Interviewer: The target is a DUF6894 domain-containing protein from Rhizobiaceae: MPHFYFNLVDHEGFSGGEEAYAFPDVATALVEAEIVLAEMALDGLPQGPLGRLEVEVLDEARVCVGKVSLELRRQIFP

The starting binder is a nanobody, numbered sequentially along its chain: QVQLVESGGGLVQAGDSLRLSCAASGLTSSNNEMGWFRQAPGREREFVASISSSGGEIYGTDSVKGRFAISRDNAKNTMYLQMNSLKPEDTAVYYCAAPVFYSYGIGLRYWGQGTQVTVSS

Predicted structure:
Amino acid sequence: MPHFYFNLVDHEGFSGGEEAYAFPDVATALVEAEIVLAEMALDGLPQGPLGRLEVEVLDEARVCVGKVSLELRRQIFP
Amino acid sequence: QVQLVESGGGLVQAGDSLRLSCAASGLTSSNNEMGWFRQAPGREREFVASISSSGGEIYGTDSVKGRFAISRDNAKNTMYLQMNSLKPEDTAVYYCAAPVFYSYGIGLRYWGQGTQVTVSS
Repeated sequence: MPHFYFNLVDHEGFSGGEEAYAFPDVATALVEAEIVLAEMALDGLPQGPLGRLEVEVLDEARVCVGKVSLELRRQIFP
Repeated sequence: QVQLVESGGGLVQAGDSLRLSCAASGLTSSNNEMGWFRQAPGREREFVASISSSGGEIYGTDSVKGRFAISRDNAKNTMYLQMNSLKPEDTAVYYCAAPVFYSYGIGLRYWGQGTQVTVSS
């Protein structure tokens, strides 16, 4: 079963996971990354200059094999 | 939703003391360390002090050692920074921060809005 690493790409965030996690494929790992983004959104929607949170999924060689991101845009009409 | 709110900043003179407070809400993790950072104009944000969730482990940067004391009251979900013998070099916006940890080794540090401390003369 392949192993994957997860990395938060927002420069205001951090990730330090040195552990790899086993999933059947990259699509399954991306679903888990989406769940993490949803959990983070419950703690506070992304705001400020970047306006987004992004998780990348890396294979065992630390090569990025997928990304998922969450972005909030707000518009107030006069 | 995680919220951190700082208070207690102000304008003081060198040698004075101030006590900063950080009220936290929405921290559902039982193992949240908390910390103070500061940012002077034109400089990078720098670490000041941190305190473990139990209050048993305290860390502080060398430039404030012996002058600043960090503490917390977990019943009030509030962290404090007692700043003594203030110097003009301590002038900065002071930020409360707390890391929140998620699955798969991911974490995100949450920040308050900051409180201004100005030390004149």

Where do they meet?

Designer: The site combines a helical stretch of the target, including Val36, Met40 and Asp43, with strand residues such as Phe6 and Leu8 and neighbouring loops. The nanobody mainly uses its CDR3 loop. All structures and all changes in binding here are computed, not measured.

Interviewer: The binder's Tyr102 lies against the target's Glu39, Met40 and Asp43, hydrogen-bonding to Asp43. Tell me what Y102H does to affinity.

Designer: It is predicted to lower it sharply, leaving no reliable pose. The shorter histidine probably cannot both cover the helix and reach that aspartate.

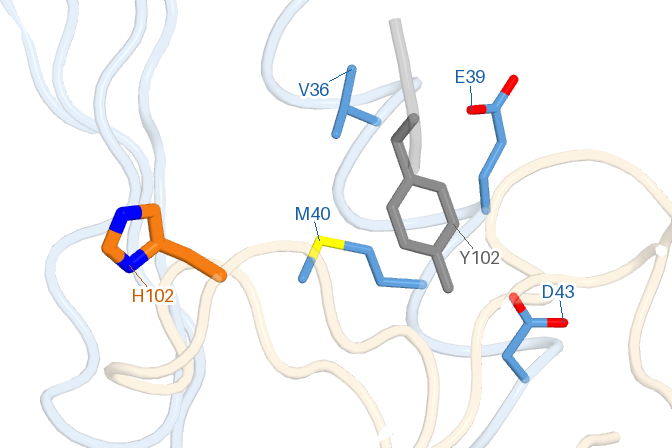
Y102H near the target's Glu39, Met40 and Asp43, with the old side chain gray, the new one orange and target residues blue. Each close-up shows one of several predicted models, with close polar atoms joined by dashes; the text goes by what most predictions agree on, which may be fewer bonds.

Interviewer: True or false: with Y102M at that same helix contact, the binder no longer binds as well as the running best.

Designer: True, predicted binding is far weaker, with no settled placement. Methionine is hydrophobic, but may miss tyrosine's flat ring and hydroxyl.

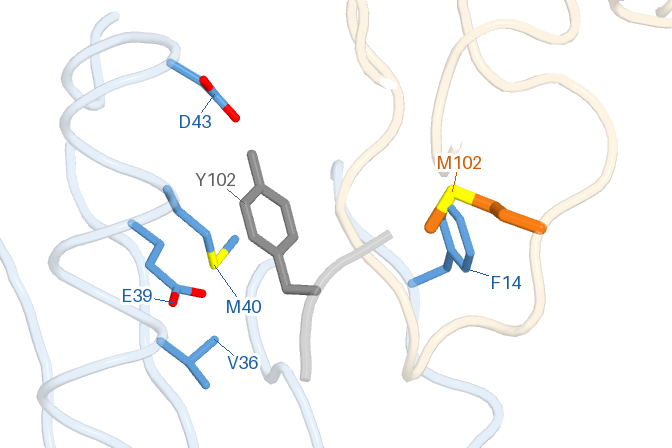
Y102M beside the target's Val36, Glu39, Met40 and Asp43.

Interviewer: The binder's Tyr104 touches the target's Phe6, Tyr21, Phe23 and Val36 and hydrogen-bonds to Glu32. Its neighbour Gly105 bonds backbone to backbone with the target's Gly16. Does Y104M with G105A make it stickier?

Designer: No, much less sticky in the prediction, and the pose is uncertain. Losing the ring or stiffening the loop could each be responsible.

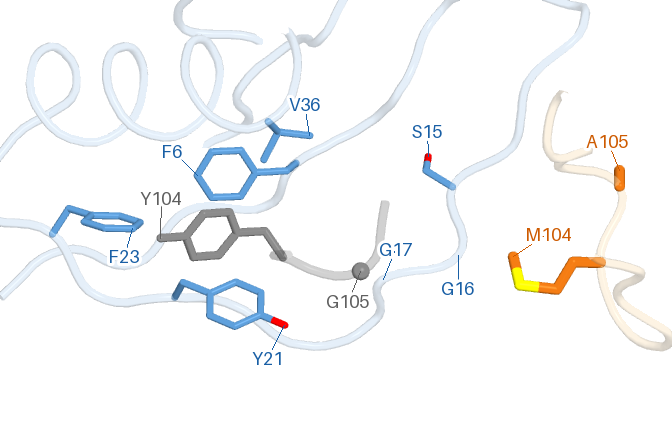
Y104M and G105A with the target's Phe6, Gly16, Tyr21 and Phe23.

Interviewer: The binder's Ser103 only grazes the target's Val36 and Glu39. Label S103T with Y104H, in that aromatic pocket, as gain, loss or neutral.

Designer: A large predicted loss, without a dependable pose. Histidine may fill the pocket poorly, though the threonine could also contribute.

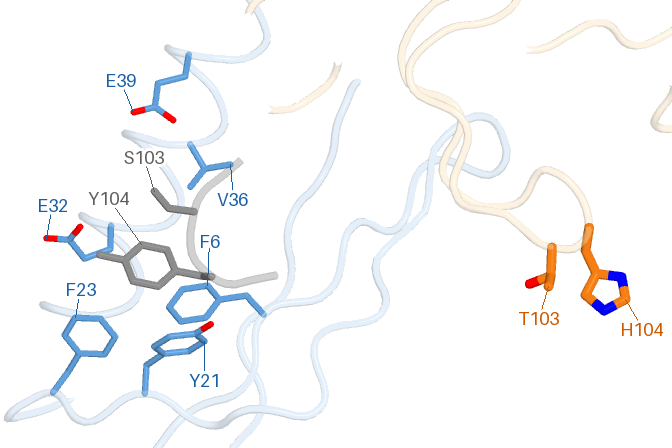
S103T and Y104H with the target's Phe6, Phe23, Glu32 and Val36.

Interviewer: The binder's Leu108 rests on the target's Met40. What does L108H do to affinity?

Designer: It lowers predicted affinity steeply, and no convincing complex forms. A rigid, polar ring may suit that methionine less than an aliphatic chain does.

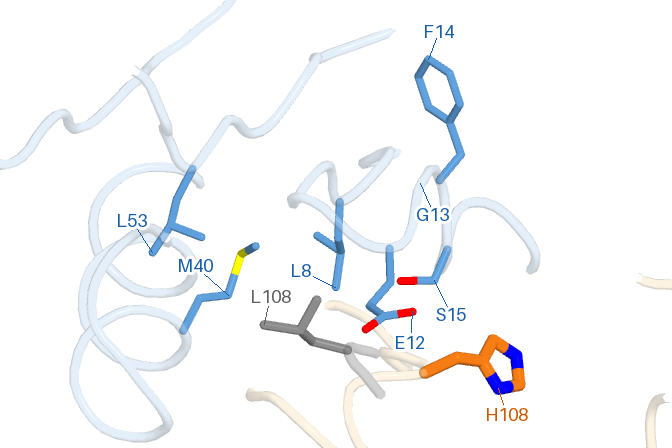
L108H near the target's Leu8, Met40 and Leu53.

Interviewer: F101L changes a binder ring touching the target's Phe14, and L108E changes the Met40 contact. True or false: together they bind less well than the running best.

Designer: True, far less well by prediction, with no reliable pose. A carboxylate plausibly fits badly in hydrophobic surroundings on an acidic target, but the lost ring could matter too.

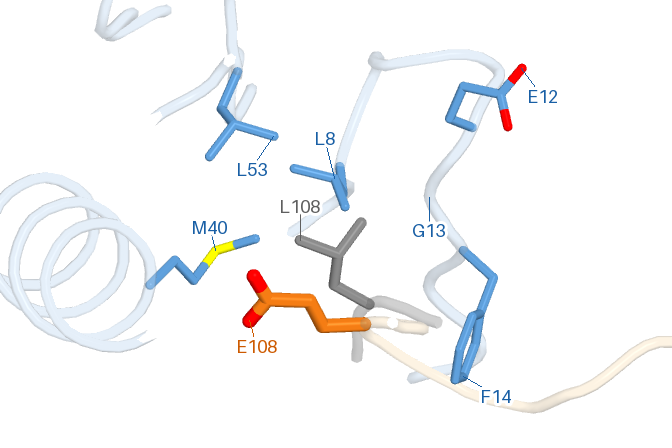
L108E near the target's Leu8, Phe14, Met40 and Leu53.

Interviewer: The binder's Gly105 and Gly107 form backbone hydrogen bonds with the target's Gly16 and Phe14, respectively. Does G105Y with G107R make it stickier?

Designer: No, it is predicted to be far less sticky, and its position is unresolved. Two large side chains may disrupt the close backbone pairing.

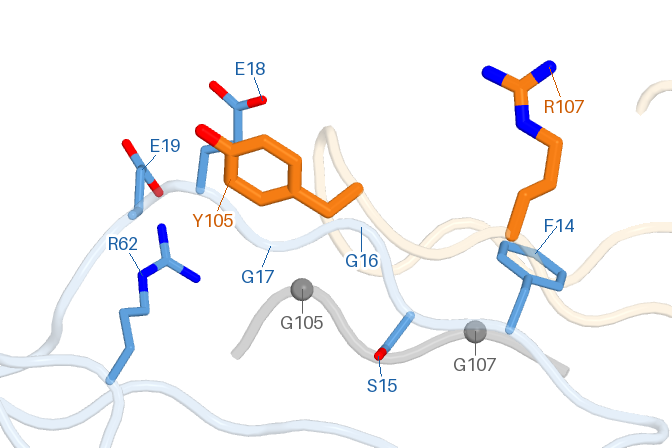
G105Y and G107R along the target's Phe14, Ser15, Gly16 and Gly17.

Interviewer: Y104W changes the binder's ring in the aromatic pocket, and R109V changes a residue leaning on the target's Phe14. Gain, loss or neutral?

Designer: A heavy computed loss, with no trustworthy pose. Tryptophan may be too broad, or the arginine may be missed.

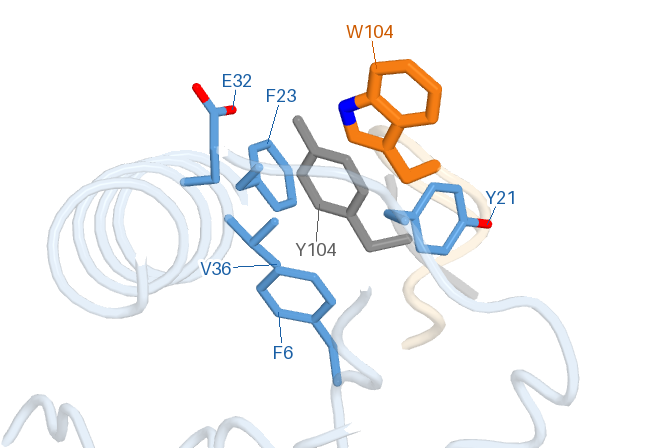
Y104W among the target's Phe6, Tyr21, Phe23, Glu32 and Val36.

Interviewer: The binder's Pro99 also touches the target's Phe14. Tell me what P99D does to affinity alongside Y104N in the pocket.

Designer: The pair lowers predicted affinity, and the pose shifts. The binder's Asp99 has no stable contact, while Asn104 keeps the bond to the target's Glu32 but loses the ring's packing. Contacts appear with the target's Glu39 and Tyr21, while others with Asp43, Phe14 and Val55 go. That suggests the Glu32 bond alone cannot hold the original fit.

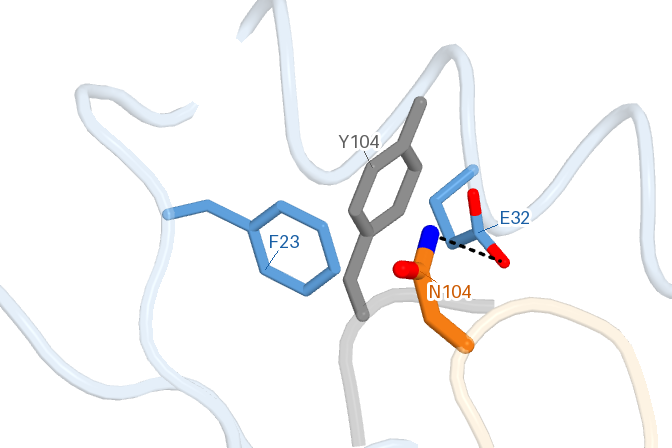
Y104N with the target's Phe23 and Glu32.

Interviewer: The binder's Ile106 nestles among the target's Phe6, Leu8, Val36 and Val55. True or false: I106V, with S103T at the lightly touching serine, binds less well than the running best.

Designer: True, predicted binding falls a long way, leaving no clear pose. Valine may underfill the hollow, although the threonine again clouds the cause.

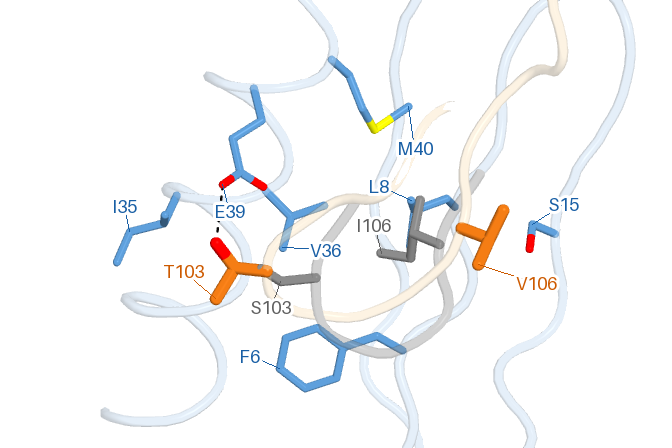
I106V and S103T near the target's Phe6, Leu8, Val36 and Glu39.

Interviewer: Do G105N and G107M, at the binder's two backbone-pairing glycines, make it stickier?

Designer: No, much less sticky as modelled, with no credible placement. The loop may need glycine's flexibility at one or both positions.

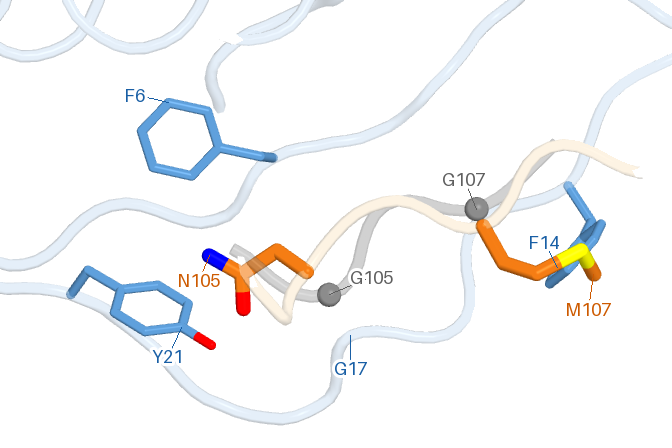
G105N and G107M near the target's Phe6, Phe14, Gly17 and Tyr21.

Interviewer: Label I106L, in the hollow lined by the target's Phe6, Leu8, Val36 and Val55, as gain, loss or neutral.

Designer: A predicted gain, so it becomes the running best. Leucine keeps all four partners and adds the target's Asn7. The binder's Leu108 now reaches the target's Leu53, and its Tyr110 bonds to the backbone of Met40. Moving the side chain's branch outward probably seats the loop better.

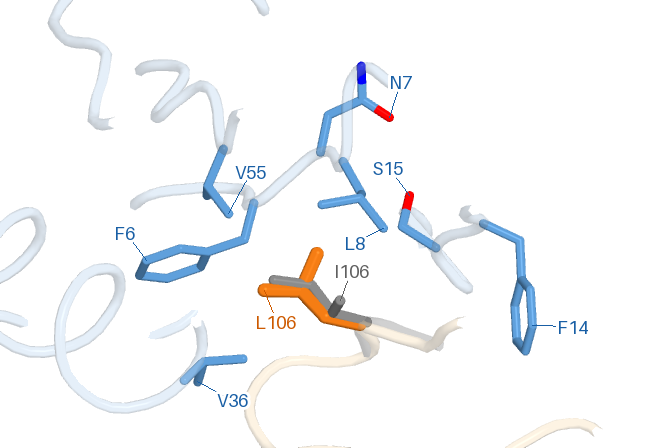
I106L among the target's Phe6, Asn7, Leu8, Val36 and Val55.

Interviewer: With I106L in place, consider the binder's Phe101 and Gly107, which both met the target's Phe14 in the starting design. What do F101Y and G107D do to affinity?

Designer: They lower it greatly in the prediction, and no firm pose emerges. The target's acidic surface may repel aspartate, but tyrosine's added hydroxyl cannot be cleared.

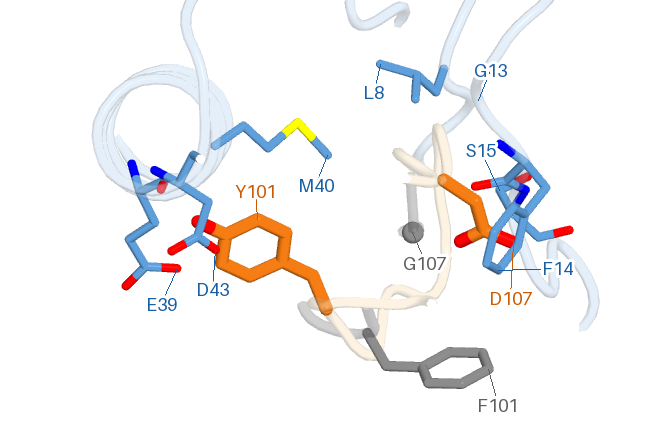
F101Y and G107D near the target's Leu8, Phe14, Ser15 and Met40.

Interviewer: The binder's Val100 brushes the target's Asp43, while Tyr102 now covers Val36, Glu39 and Met40 and bonds to Asp43. True or false: V100S with Y102R binds less well than the running best.

Designer: True, far less well computationally, with no assured pose. Arginine might complement the acids yet fail to replace the ring's packing. The serine's share is unknown.

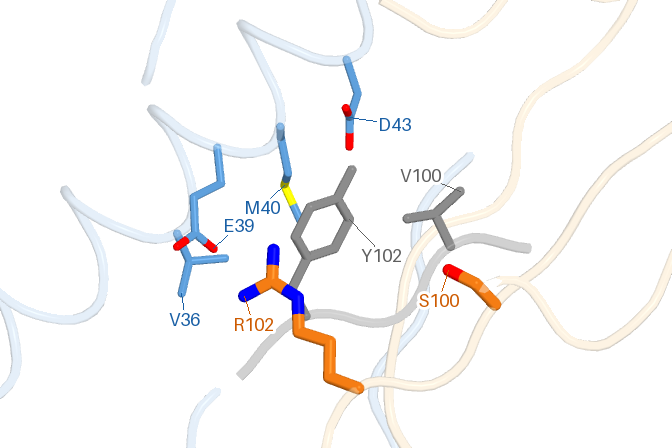
V100S and Y102R beside the target's Val36, Glu39, Met40 and Asp43.

Interviewer: The binder's Ser103 now just skims the target's Val36. Does S103D make it stickier?

Designer: No, predicted stickiness drops sharply, and the pose is unreliable. So faint a contact does not explain that, though repulsion from the target's acids might.

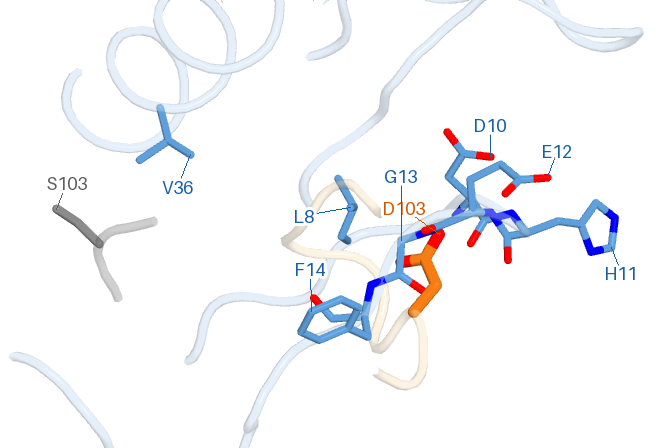
S103D with the target's Asp10, Glu12, Phe14 and Val36.

Interviewer: The binder's Gly107 pairs with the backbone of the target's Phe14, and Leu108 now sits against Leu8 and Leu53. Is G107S with L108R a gain, a loss or neutral?

Designer: A predicted gain, and both replacements join the running best. The binder's Ser107 makes a backbone hydrogen bond with the target's Ser15. Arg108 packs against the target's Leu8, Met40 and Leu53 and bonds to the backbones of Met40 and Gly44. The binder's Trp111 also meets the target's Glu12. Arginine's stem plausibly stands in for leucine while its tip reaches the helix end, but neither replacement is tested alone.

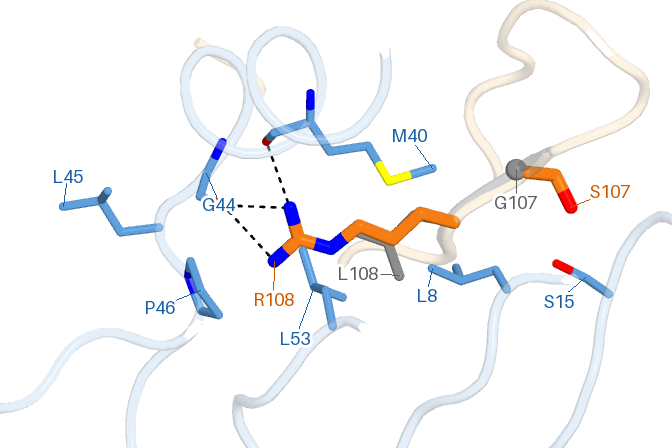
G107S and L108R with the target's Leu8, Ser15, Met40, Gly44 and Leu53.

Interviewer: Besides that Ser107 contact, the binder's Tyr110 bonds to the backbone of the target's Met40 and rests on Asp43. What do S107Q and Y110R do to affinity?

Designer: They lower predicted affinity, so neither is kept. The binder's Gln107 retains the bond to the target's Ser15, while Arg110 bonds to the backbone of Asp43, giving up both tyrosine contacts. The binder's Tyr102 gains packing on the target's Asp43, and Gly105 a backbone bond with Gly17. The lost ring may outweigh these, though glutamine could share the blame.

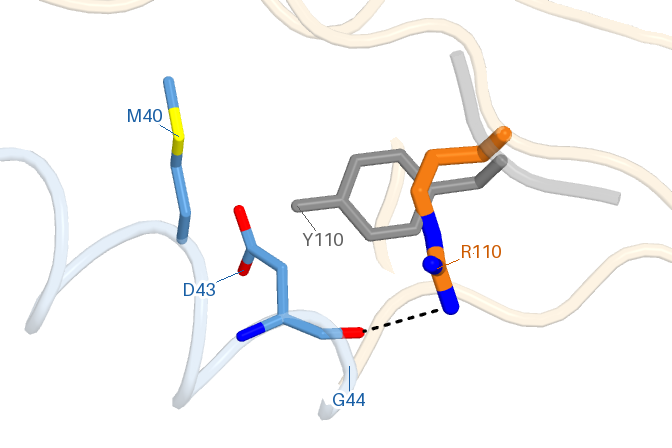
Y110R beside the target's Met40, Asp43 and Gly44.

Interviewer: Which design comes out best overall?

Designer: The one carrying I106L, G107S and L108R: QVQLVESGGGLVQAGDSLRLSCAASGLTSSNNEMGWFRQAPGREREFVASISSSGGEIYGTDSVKGRFAISRDNAKNTMYLQMNSLKPEDTAVYYCAAPVFYSYGLSRRYWGQGTQVTVSS

It is predicted to bind far better than the start, with moderate confidence in the interface.

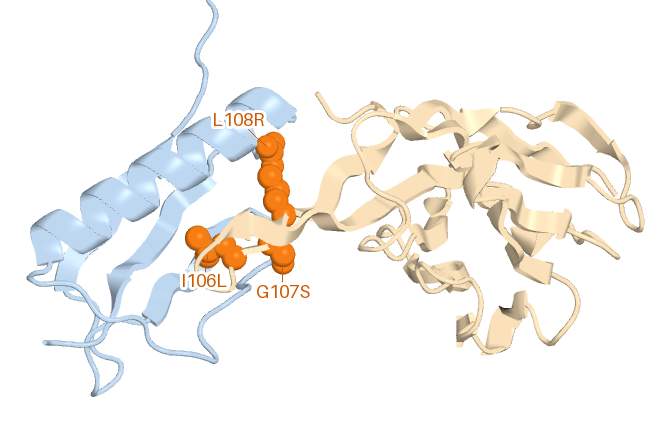
The whole final complex, with the target pale blue, the binder pale orange and side chains that differ from the start as orange spheres.

Interviewer: What does this target want from a binder?

Designer: The predictions favor tyrosine at binder position 102, covering the target's helix and bonding to Asp43, and at 104, filling the aromatic pocket and bonding to Glu32. They favor leucine at 106 in the hydrophobic hollow, and serine at 107 paired with arginine at 108, whose long chain both packs and hydrogen-bonds. The binder's Val2 and Tyr110 support the contact at the target's Asp43, while Arg109 forms a salt bridge with the target's Glu12, which Trp111 also engages.

They argue against replacing those tyrosines or Gly105, shrinking residue 106, or adding acidic side chains to CDR3, although much of that evidence comes from paired replacements.